# Reading an antibody interface on GroES, side chain by side chain

A glutamate stood out at this site on the co-chaperonin GroES from Bacilli: it sat on a strand beside hydrophobic side chains, and both chains of the starting antibody Fv reached it. All structures and outcomes here were computed, so each verdict reflects a prediction and not an experiment.

Target sequence: MLKPLGNRVIIEKKEQEQAAKSGIVLTDSAKEKSNEGVIIAVGQGRLLDNGTQVAPQVSEGDTIVFQQYAGTEVKRGAQTYLILNEEDILAIIE

Starting design: VH: QVQLVQSGAEVKKPGSSVKVSCKASGGIFEDLRIHWVRQAPGQGLEWMGIIIPLFDTTYYNQRFKGRVTITADESTSTAYMELSSLRSEDTAVYYCARLLSMFSSDPERVVWGQGTLVTVSS VL: DIVMTQTPLSLSVTPGQPASISCRSSQSLQRFKGNTFLHWYLQKPGQSPQLLIYEVSNRASGVPDRFSGSGSGTDFTLKISRVEAEDVGVYYCMQSIFYRETFGQGTKLEIK

Computed backbone of the complex, before any changes:
């Protein structure tokens, strides 16, 4: 099971080709990485200084635009996930 | 290659429940996403829901109004679909399937179970 | 929910003649930078469904080149250039937008 901690979210990205280590050859599509994704999991929220826990402003199923190159990639077979902090989310696409 | 094998046919009375199993082999179960689709005699395919074991998340077709429960047992690599408060119109073949998603376009990953006939009759 | 509407619902075709099936979605199936998540399945009599066409126009492995798909946005077409006896069955369009998949009603293809 993969659960985001704090104010983190996990987004799912479209599958892309894996780069070879030291001999990386990037296709044109790999160079134009998307900064859009769909939220699959949402953390419980950030704990404020006054002890209040504030849930993130996004929900599972939201399509978001996030800060380019933000987050940590997690790959599971052919599926690619990105763990983001809430502050790296720029907008929800409606 | 992933294979999905379902439990056998069942005959049920109205008002009862049925639980169909779907055993997966040939992959890492936690990474699999298992859909349930049914087909009444002479009718089209109807999507029922999905389980995503990695996130312990399920999504359901609202037409079933909470009568469907989809679960997974990672220790046995088996997904289950339980349909409660059965009616005669629930008579159908129930499939488990691995389908395409908006995140992966590999057609070789599409796999359907063999189907399970559930007959609801008095 | 995204509603998928197929026409016709039934089709009777002389062997060797073309067939065309239309599918319309209630909203665009395009996401990301141009991917369109419309797929076609064939269910032959007594069998589980099998994938024919994925992402509008790509044939699955082993699917003859007489099958072709086209369309964009909300309007899609499956064409069979020459119908053969083995093509009998029910054809479904299906969308795969975020874990809420929906199927068209199906188009039954018969040989006459």
């Amino acid at each position: 099971m993969l659960k985001p901690l704090g104010n983190r979210v996990i987004i799912e990205k479209k599958e892309q080709e894996q780069a070879a280590k030291s001999g990386i050859v990037l296709t044109d599509s790999a160079k134009e990485k998307s900064n859009e994704g769909v939220i699959i999991a949402v953390g419980q929220g950030r704990l404020l200084d006054n002890g209040t826990q504030v849930a993130p402003q996004v929900s599972e199923g939201d399509t978001i635009v996030f800060q380019q190159y933000a987050g940590t990639e997690v790959k599971r077979g052919a599926q690619t996930y990105l763990i983001l902090n809430e502050e790296d989310i720029l907008a929800i696409i409606e | 290659q992933v294979q999905l094998v379902q439990s056998g046919a069942e005959v049920k009375k109205p008002g009862s429940s049925v639980k169909v199993s779907c055993k997966a082999s040939g992959g890492i179960f936690e990474d699999l996403r298992i859909h349930w689709v049914r087909q009444a005699p002479g009718q089209g395919l109807e999507w029922m829901g999905i389980i995503i074991p990695l996130f312990d998340t399920t999504y359901y077709n609202q037409r079933f109004k909470g009568r469907v429960t989809i679960t997974a047992d990672e220790s046995t690599s088996t997904a289950y679909m339980e349909l409660s408060s059965l009616r005669s119109e629930d008579t159908a073949v129930y499939y488990c399937a691995r389908l395409l998603s908006m995140f992966s376009s590999d057609p070789e990953r599409v796999v359907w179970g063999q189907g399970t006939l559930v007959t609801v009759s008095s | 929910d995204i509603v998928m509407t197929q026409t016709p619902l039934s089709l009777s075709v002389t062997p060797g003649q073309p067939a065309s099936i239309s599918c319309r979605s209630s909203q665009s199936l395009q996401r990301f930078k141009g991917n369109t998540f419309l797929h076609w399945y064939l269910q032959k009599p007594g069998q589980s469904p099998q994938l024919l066409i994925y992402e509008v126009s790509n044939r699955a492995s082993g699917v003859p080149d007489r099958f072709s798909g086209s369309g964009s946005g909300t309007d899609f077409t499956l064409k069979i250039s020459r119908v053969e006896a083995e093509d009998v069955g029910v054809y479904y369009c299906m969308q795969s937008i975020f874990y809420r998949e929906t199927f068209g009603q199906g188009t039954k293809l018969e040989i006459k």

Numbering runs sequentially along each chain, with no antibody scheme. Binder residues carry VH or VL, and residues without a prefix belong to GroES.

The glutamate was E12. Strands also supplied I10, V38, I40, A41, R76, Q79 and Y81, while M1, L2, K14 and E60 lay in loops. Each mutant was built on and compared with the working design, meaning the best one up to that point.

## 1. VH R33S

VH R33, in CDR-H1, formed a salt bridge with E12 and a hydrogen bond to Y81. With serine there, the predicted hold on the target was far looser.

The mutant could not be placed reliably on GroES. Serine is short and uncharged, so it probably could not replace either interaction.

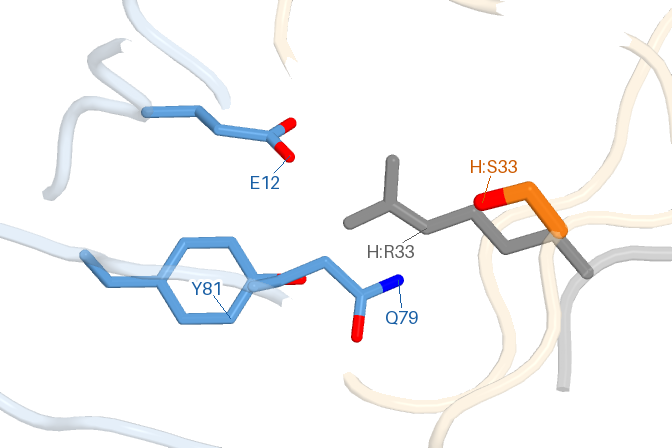
VH R33S near target E12, Q79 and Y81, with the old side chain gray, the new one orange and target residues blue. Throughout, dashed lines are the polar contacts of just the one model drawn; only those that persist from model to model count as bonds in the text.

## 2. VH F55A

VH F55, in CDR-H2, rested against L2, I10, I40, A41 and Y81. The alanine mutant was expected to bind more weakly than the working design.

Alanine only grazed I40. Other contacts rearranged too, with VH E30 losing its salt bridge to R76 and VH R33 its hydrogen bond to Y81. The ring likely both covered the hydrophobic patch and steadied the neighbouring loop.

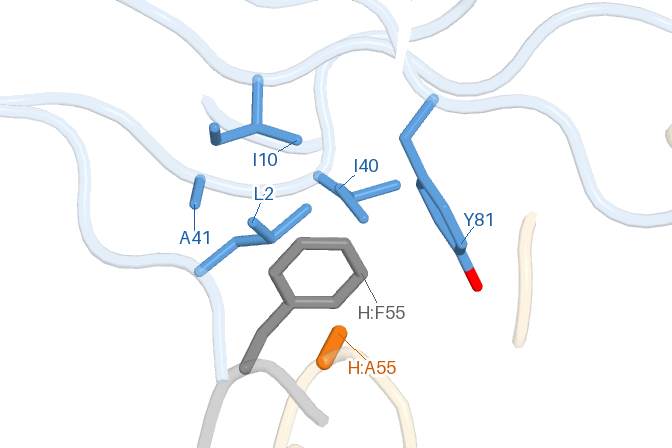
VH F55A with target L2, I10, I40, A41 and Y81.

## 3. VH F103Y and VH S105A

In CDR-H3, VH F103 lay against E12, K13 and V38 and shared a backbone hydrogen bond with E15, while VH S105 brushed K14. The double mutant was predicted to underperform the working design by a wide margin.

No dependable pose emerged. The added hydroxyl may have fitted poorly where the ring packed, but its effect could not be separated from that of the alanine.

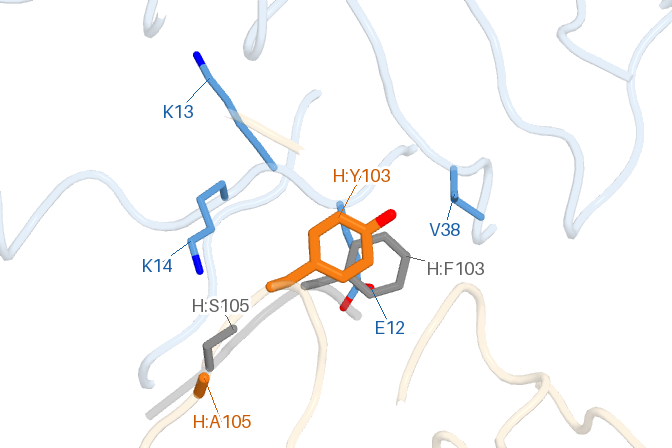
VH F103Y and VH S105A with target E12, K13, K14 and V38.

## 4. VH F55D and VL Y99R

VH F55 covered the hydrophobic patch, and VL Y99, in CDR-L3, hydrogen-bonded to E12 and leaned on I40. Changing both left the modelled grip much looser.

The binding geometry was uncertain. Two aromatic groups around I40 had become charges, which are costly to strip of water and plausibly suited this nonpolar surface badly.

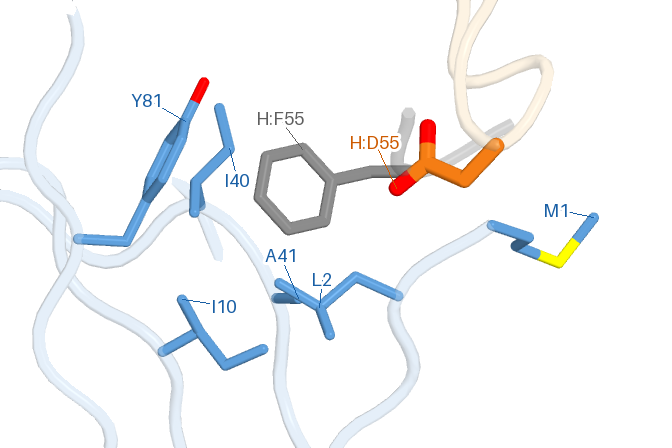
VH F55D, laid onto the earlier design's pose, with target L2, I10, I40, A41 and Y81.

## 5. VH R33F and VL F98P

VH R33 linked E12 and Y81, while VL F98, in CDR-L3, contacted V38 and G61. This mutant was predicted to show weaker binding than the working design.

The new ring lay against E12 and Y81 without arginine's polar bonds, and proline scarcely reached G61. CDR-H3 also lost its hydrogen bonds to E15. Bulk was probably no substitute for charge pairing, though proline may have contributed.

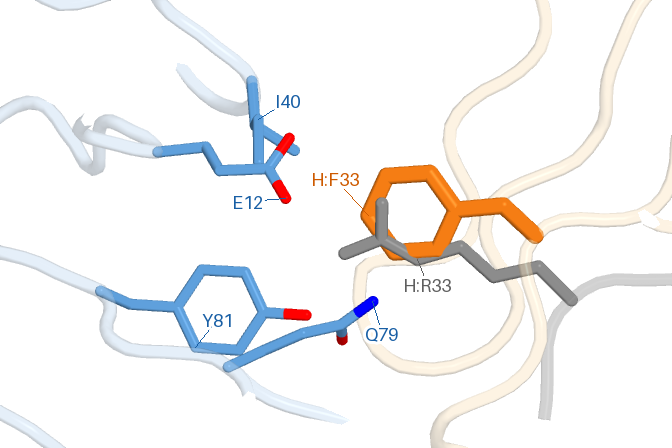
VH R33F with target E12, I40, Q79 and Y81.

## 6. VH M102R and VH S105T

Both CDR-H3 residues made only glancing contact, VH M102 with K14 and V38, and VH S105 with K14. In the prediction, the mutant fell far short of the working design.

It had no trustworthy pose to inspect. Placing arginine near the positive K14 may have been unfavourable, or branched threonine may have disturbed the loop.

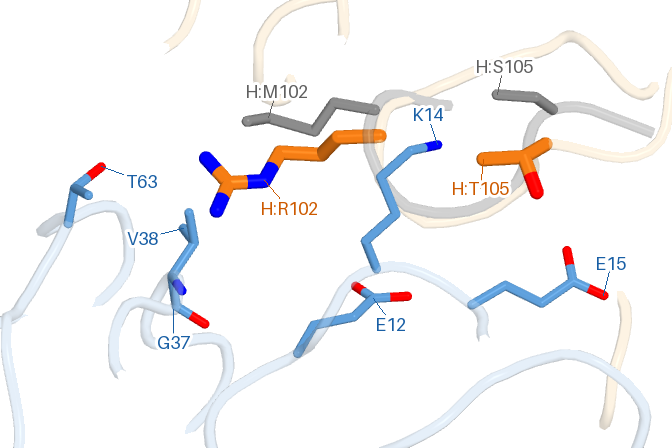
VH M102R and VH S105T, laid onto the earlier design's pose, with target E12, K14, E15 and V38.

## 7. VH T57K

VH T57, in CDR-H2, only just reached E60. Lysine made the predicted hold tighter, and the change was carried into the working design.

VH K57 formed a salt bridge with E60 and lay along A41 and E60, although VH S104 lost its hydrogen bond to E15. Lysine's length likely let it cross nonpolar surface and deliver a positive charge to the acidic loop residue.

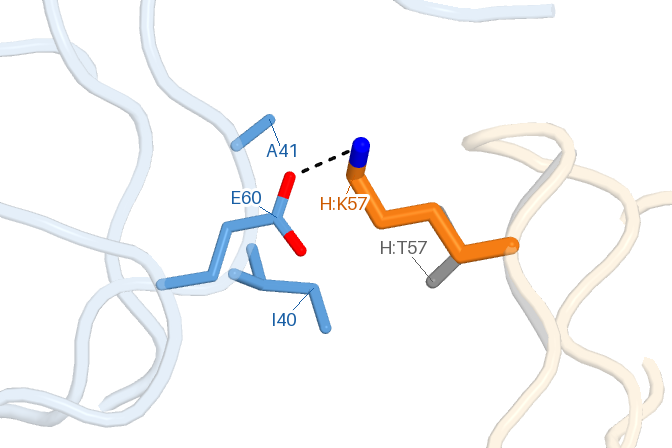
VH T57K with target I40, A41 and E60.

## 8. VH S104D

VH S104 now had no consistent partner on the target. Its aspartate mutant was expected to bind less strongly than the working design.

Aspartate merely brushed Q79. Meanwhile, VH D31 lost its salt bridge to R76, and VH F55 and VH K57 came away from A41. A charge with no positive partner may have unsettled the fit.

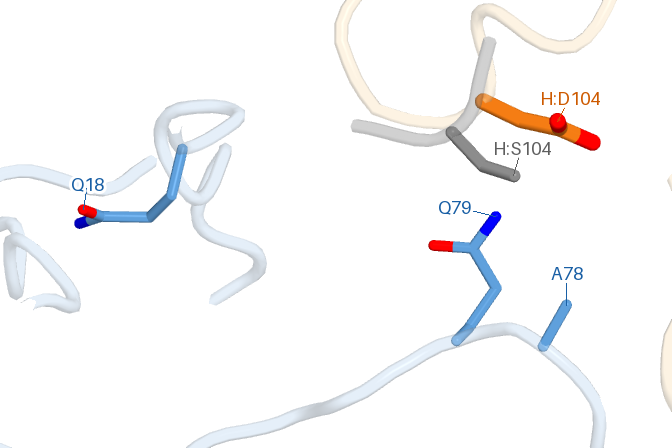
VH S104D with target Q18, A78 and Q79.

## 9. VH D56W

VH D56, in CDR-H2, sat against M1. With tryptophan there, the binder was computed to underperform the working design.

The indole still contacted only M1. VL F37 gained contact with K14, and VH K57 lost contact with A41. These small shifts did not clearly explain the result.

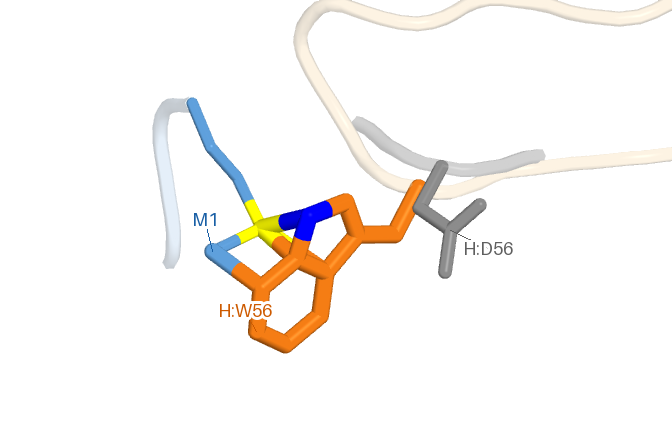
VH D56W beside target M1.

## 10. VH F103V

The VH F103 ring spanned E12, K13 and V38. Shortening it to valine loosened the predicted hold.

Valine kept E12 and K13 and made a backbone hydrogen bond with E15, but no longer reached V38. VH D31 also parted from R76. New VL contacts apparently did not make up for the ring's reach.

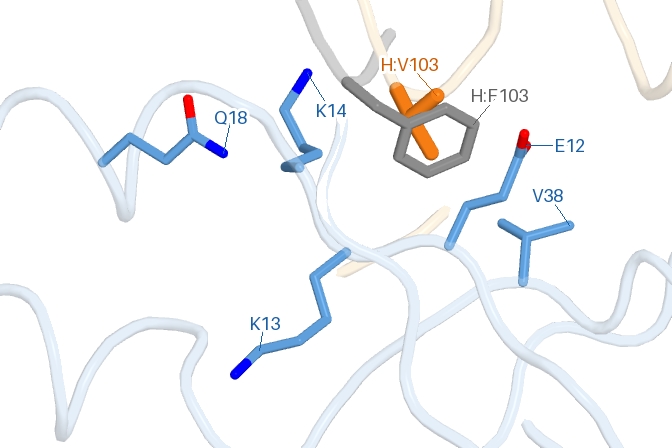
VH F103V with target E12, K13, K14 and V38.

## 11. VH F103N and VL E55I

VH F103 covered E12, K13 and V38, whereas VL E55, in CDR-L2, by now hardly met K14. The mutant was expected to show far weaker binding than the working design.

Asparagine hydrogen-bonded to E12 and Q79 but gave up K13 and V38, and isoleucine found no lasting contact. Polar bonds seemed a poor trade for aromatic packing, although removing an acid near K14 could also have mattered.

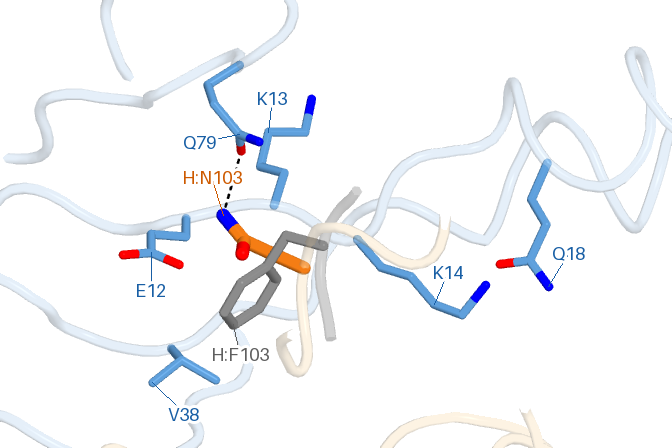
VH F103N with target E12, K13, V38 and Q79.

## 12. VH R33W and VH K57F

VH R33 paired with E12 and bonded to Y81, while VH K57 paired with E60 and touched A41. With both made aromatic, the binder was predicted to trail the working design badly.

No reliable placement was found. Neither ring can form a salt bridge, so leaving both glutamates without their positive partners was a likely cause, with each change's share unknown.

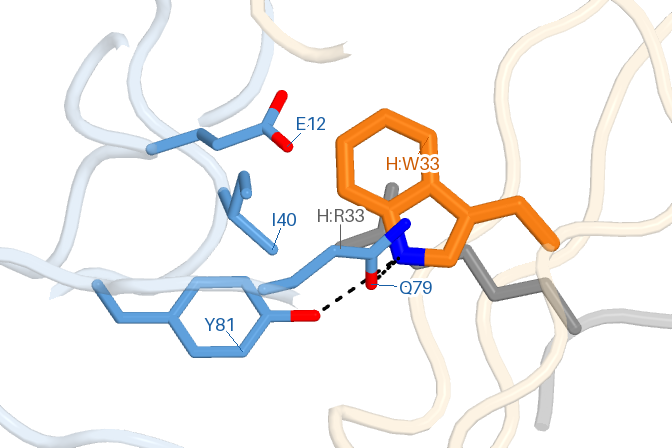
VH R33W with target E12, I40, Q79 and Y81.

## 13. VH D31W and VH L54M

VH D31, in CDR-H1, formed a salt bridge with R76. VH L54, in CDR-H2, nestled among L2, R76 and Y81, with a backbone hydrogen bond to L2. Together, the changes gave a looser modelled hold.

Tryptophan lay against R76 and G77 without a charge pair, and VH E30 lost its own bridge to R76. Methionine kept the backbone bond but stopped packing against L2. Either the unpaired R76 or the poorer nonpolar fit could have been responsible.

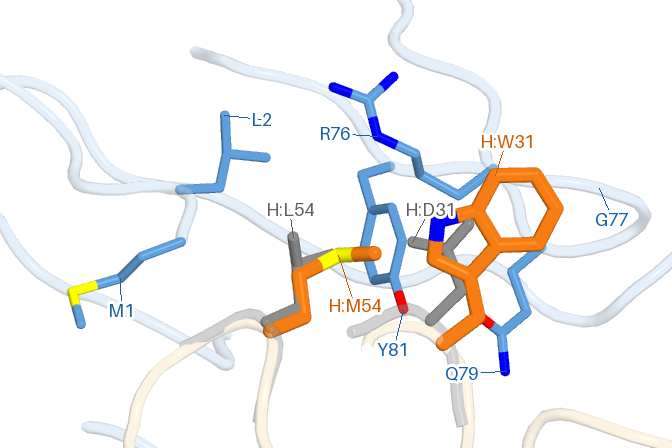
VH L54M and VH D31W with target L2, R76, G77 and Y81.

## 14. VH M102Y and VH D106Y

VH M102 skimmed K14, and VH D106, also in CDR-H3, formed a salt bridge with K21 while sitting near the like-charged E17. The double tyrosine mutant was predicted to bind more weakly than the working design.

VH Y102 hydrogen-bonded to E12 and pressed against E12 and V38, but VH Y106 only grazed E15. Losing the K21 bridge, along with the one between VH D31 and R76, may have outweighed the gains.

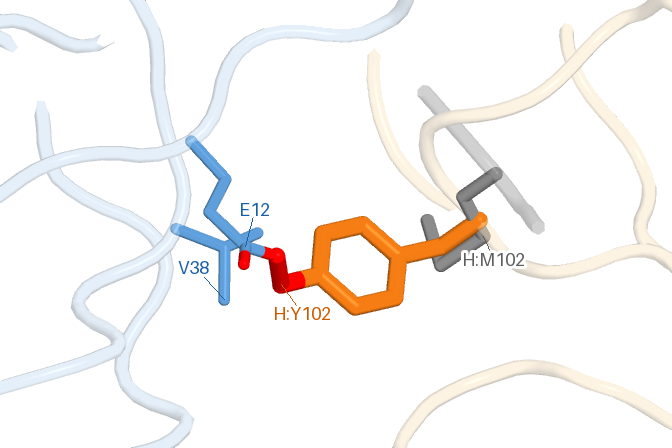
VH M102Y with target E12 and V38.

## 15. VH F55R

VH F55 still occupied the patch formed by L2, I10, I40, A41 and Y81. As modelled, the arginine mutant underperformed the working design.

Arginine retained only I40 and Y81, the binder shifted on the target, and VH E30 lost its bonds to M1 and R76. As with alanine, the likely problem was that this patch needed a broad nonpolar side chain.

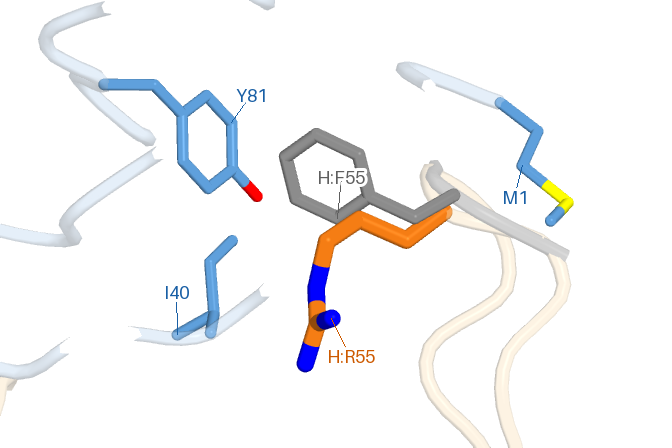
VH F55R, with the old binder laid onto the new pose, near target M1, I40 and Y81.

## 16. VH S104V and VL F98Q

VH S104 lacked a steady contact, while VL F98 rested on V38 and G61. The predicted hold became tighter, and both changes were kept.

Valine settled against A78 and Q79, whereas glutamine had no persistent partner. Hydrogen bonds from VH E30 to M1 and from VH Y59 to E60 were lost. A small nonpolar group plausibly suited the surface by A78 better than serine or aspartate, but neither change was tested alone.

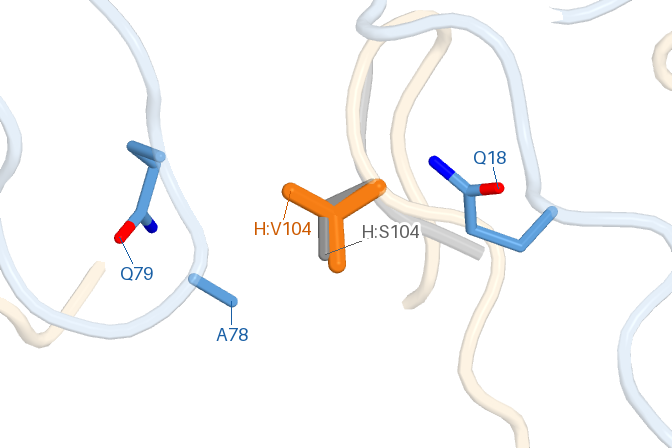
VH S104V with target Q18, A78 and Q79.

## The resulting design

The best design was mutant 16, carrying VH T57K, VH S104V and VL F98Q. Its predicted binding was far better than the start's, with moderate confidence in the modelled interface.

Final sequence: VH: QVQLVQSGAEVKKPGSSVKVSCKASGGIFEDLRIHWVRQAPGQGLEWMGIIIPLFDKTYYNQRFKGRVTITADESTSTAYMELSSLRSEDTAVYYCARLLSMFVSDPERVVWGQGTLVTVSS VL: DIVMTQTPLSLSVTPGQPASISCRSSQSLQRFKGNTFLHWYLQKPGQSPQLLIYEVSNRASGVPDRFSGSGSGTDFTLKISRVEAEDVGVYYCMQSIQYRETFGQGTKLEIK

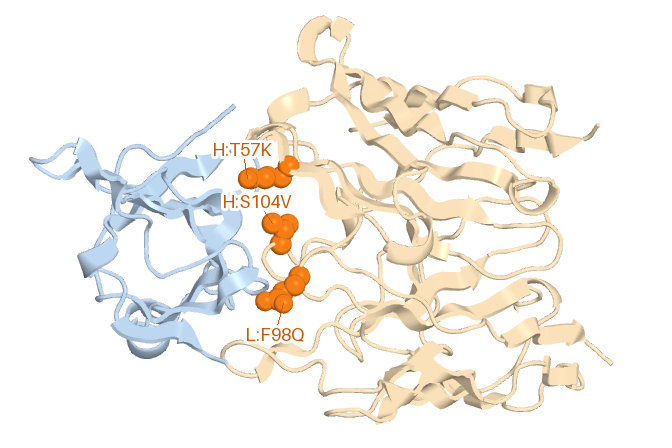
The whole final complex, with the target pale blue, the binder pale orange and side chains that differ from the start as orange spheres.

## What this target wanted

The predictions favored phenylalanine at two places: VH 55, over L2, I10, I40, A41 and Y81, and VH 103, across E12, K13 and V38. Single changes supported both. VH L54 and VL Y99 added packing nearby, though they were only changed alongside other residues.

Around that packing, the predictions favored matched charges, with arginine at VH 33 for E12 and lysine at VH 57 for E60. Acids at VH 30 and VH 31 faced R76, and several mutants with weaker predicted binding lost a bridge there, although the final design kept only the one from VH E30. At VH 104, a small hydrophobic side chain looked suitable, at least together with VL F98Q.

The changes to avoid, by these predictions, were shrinking the two phenylalanines or making them polar, trading salt bridges for aromatic bulk, placing an unpartnered acid at VH 104, and putting tryptophan at VH 56, where it reached nothing new.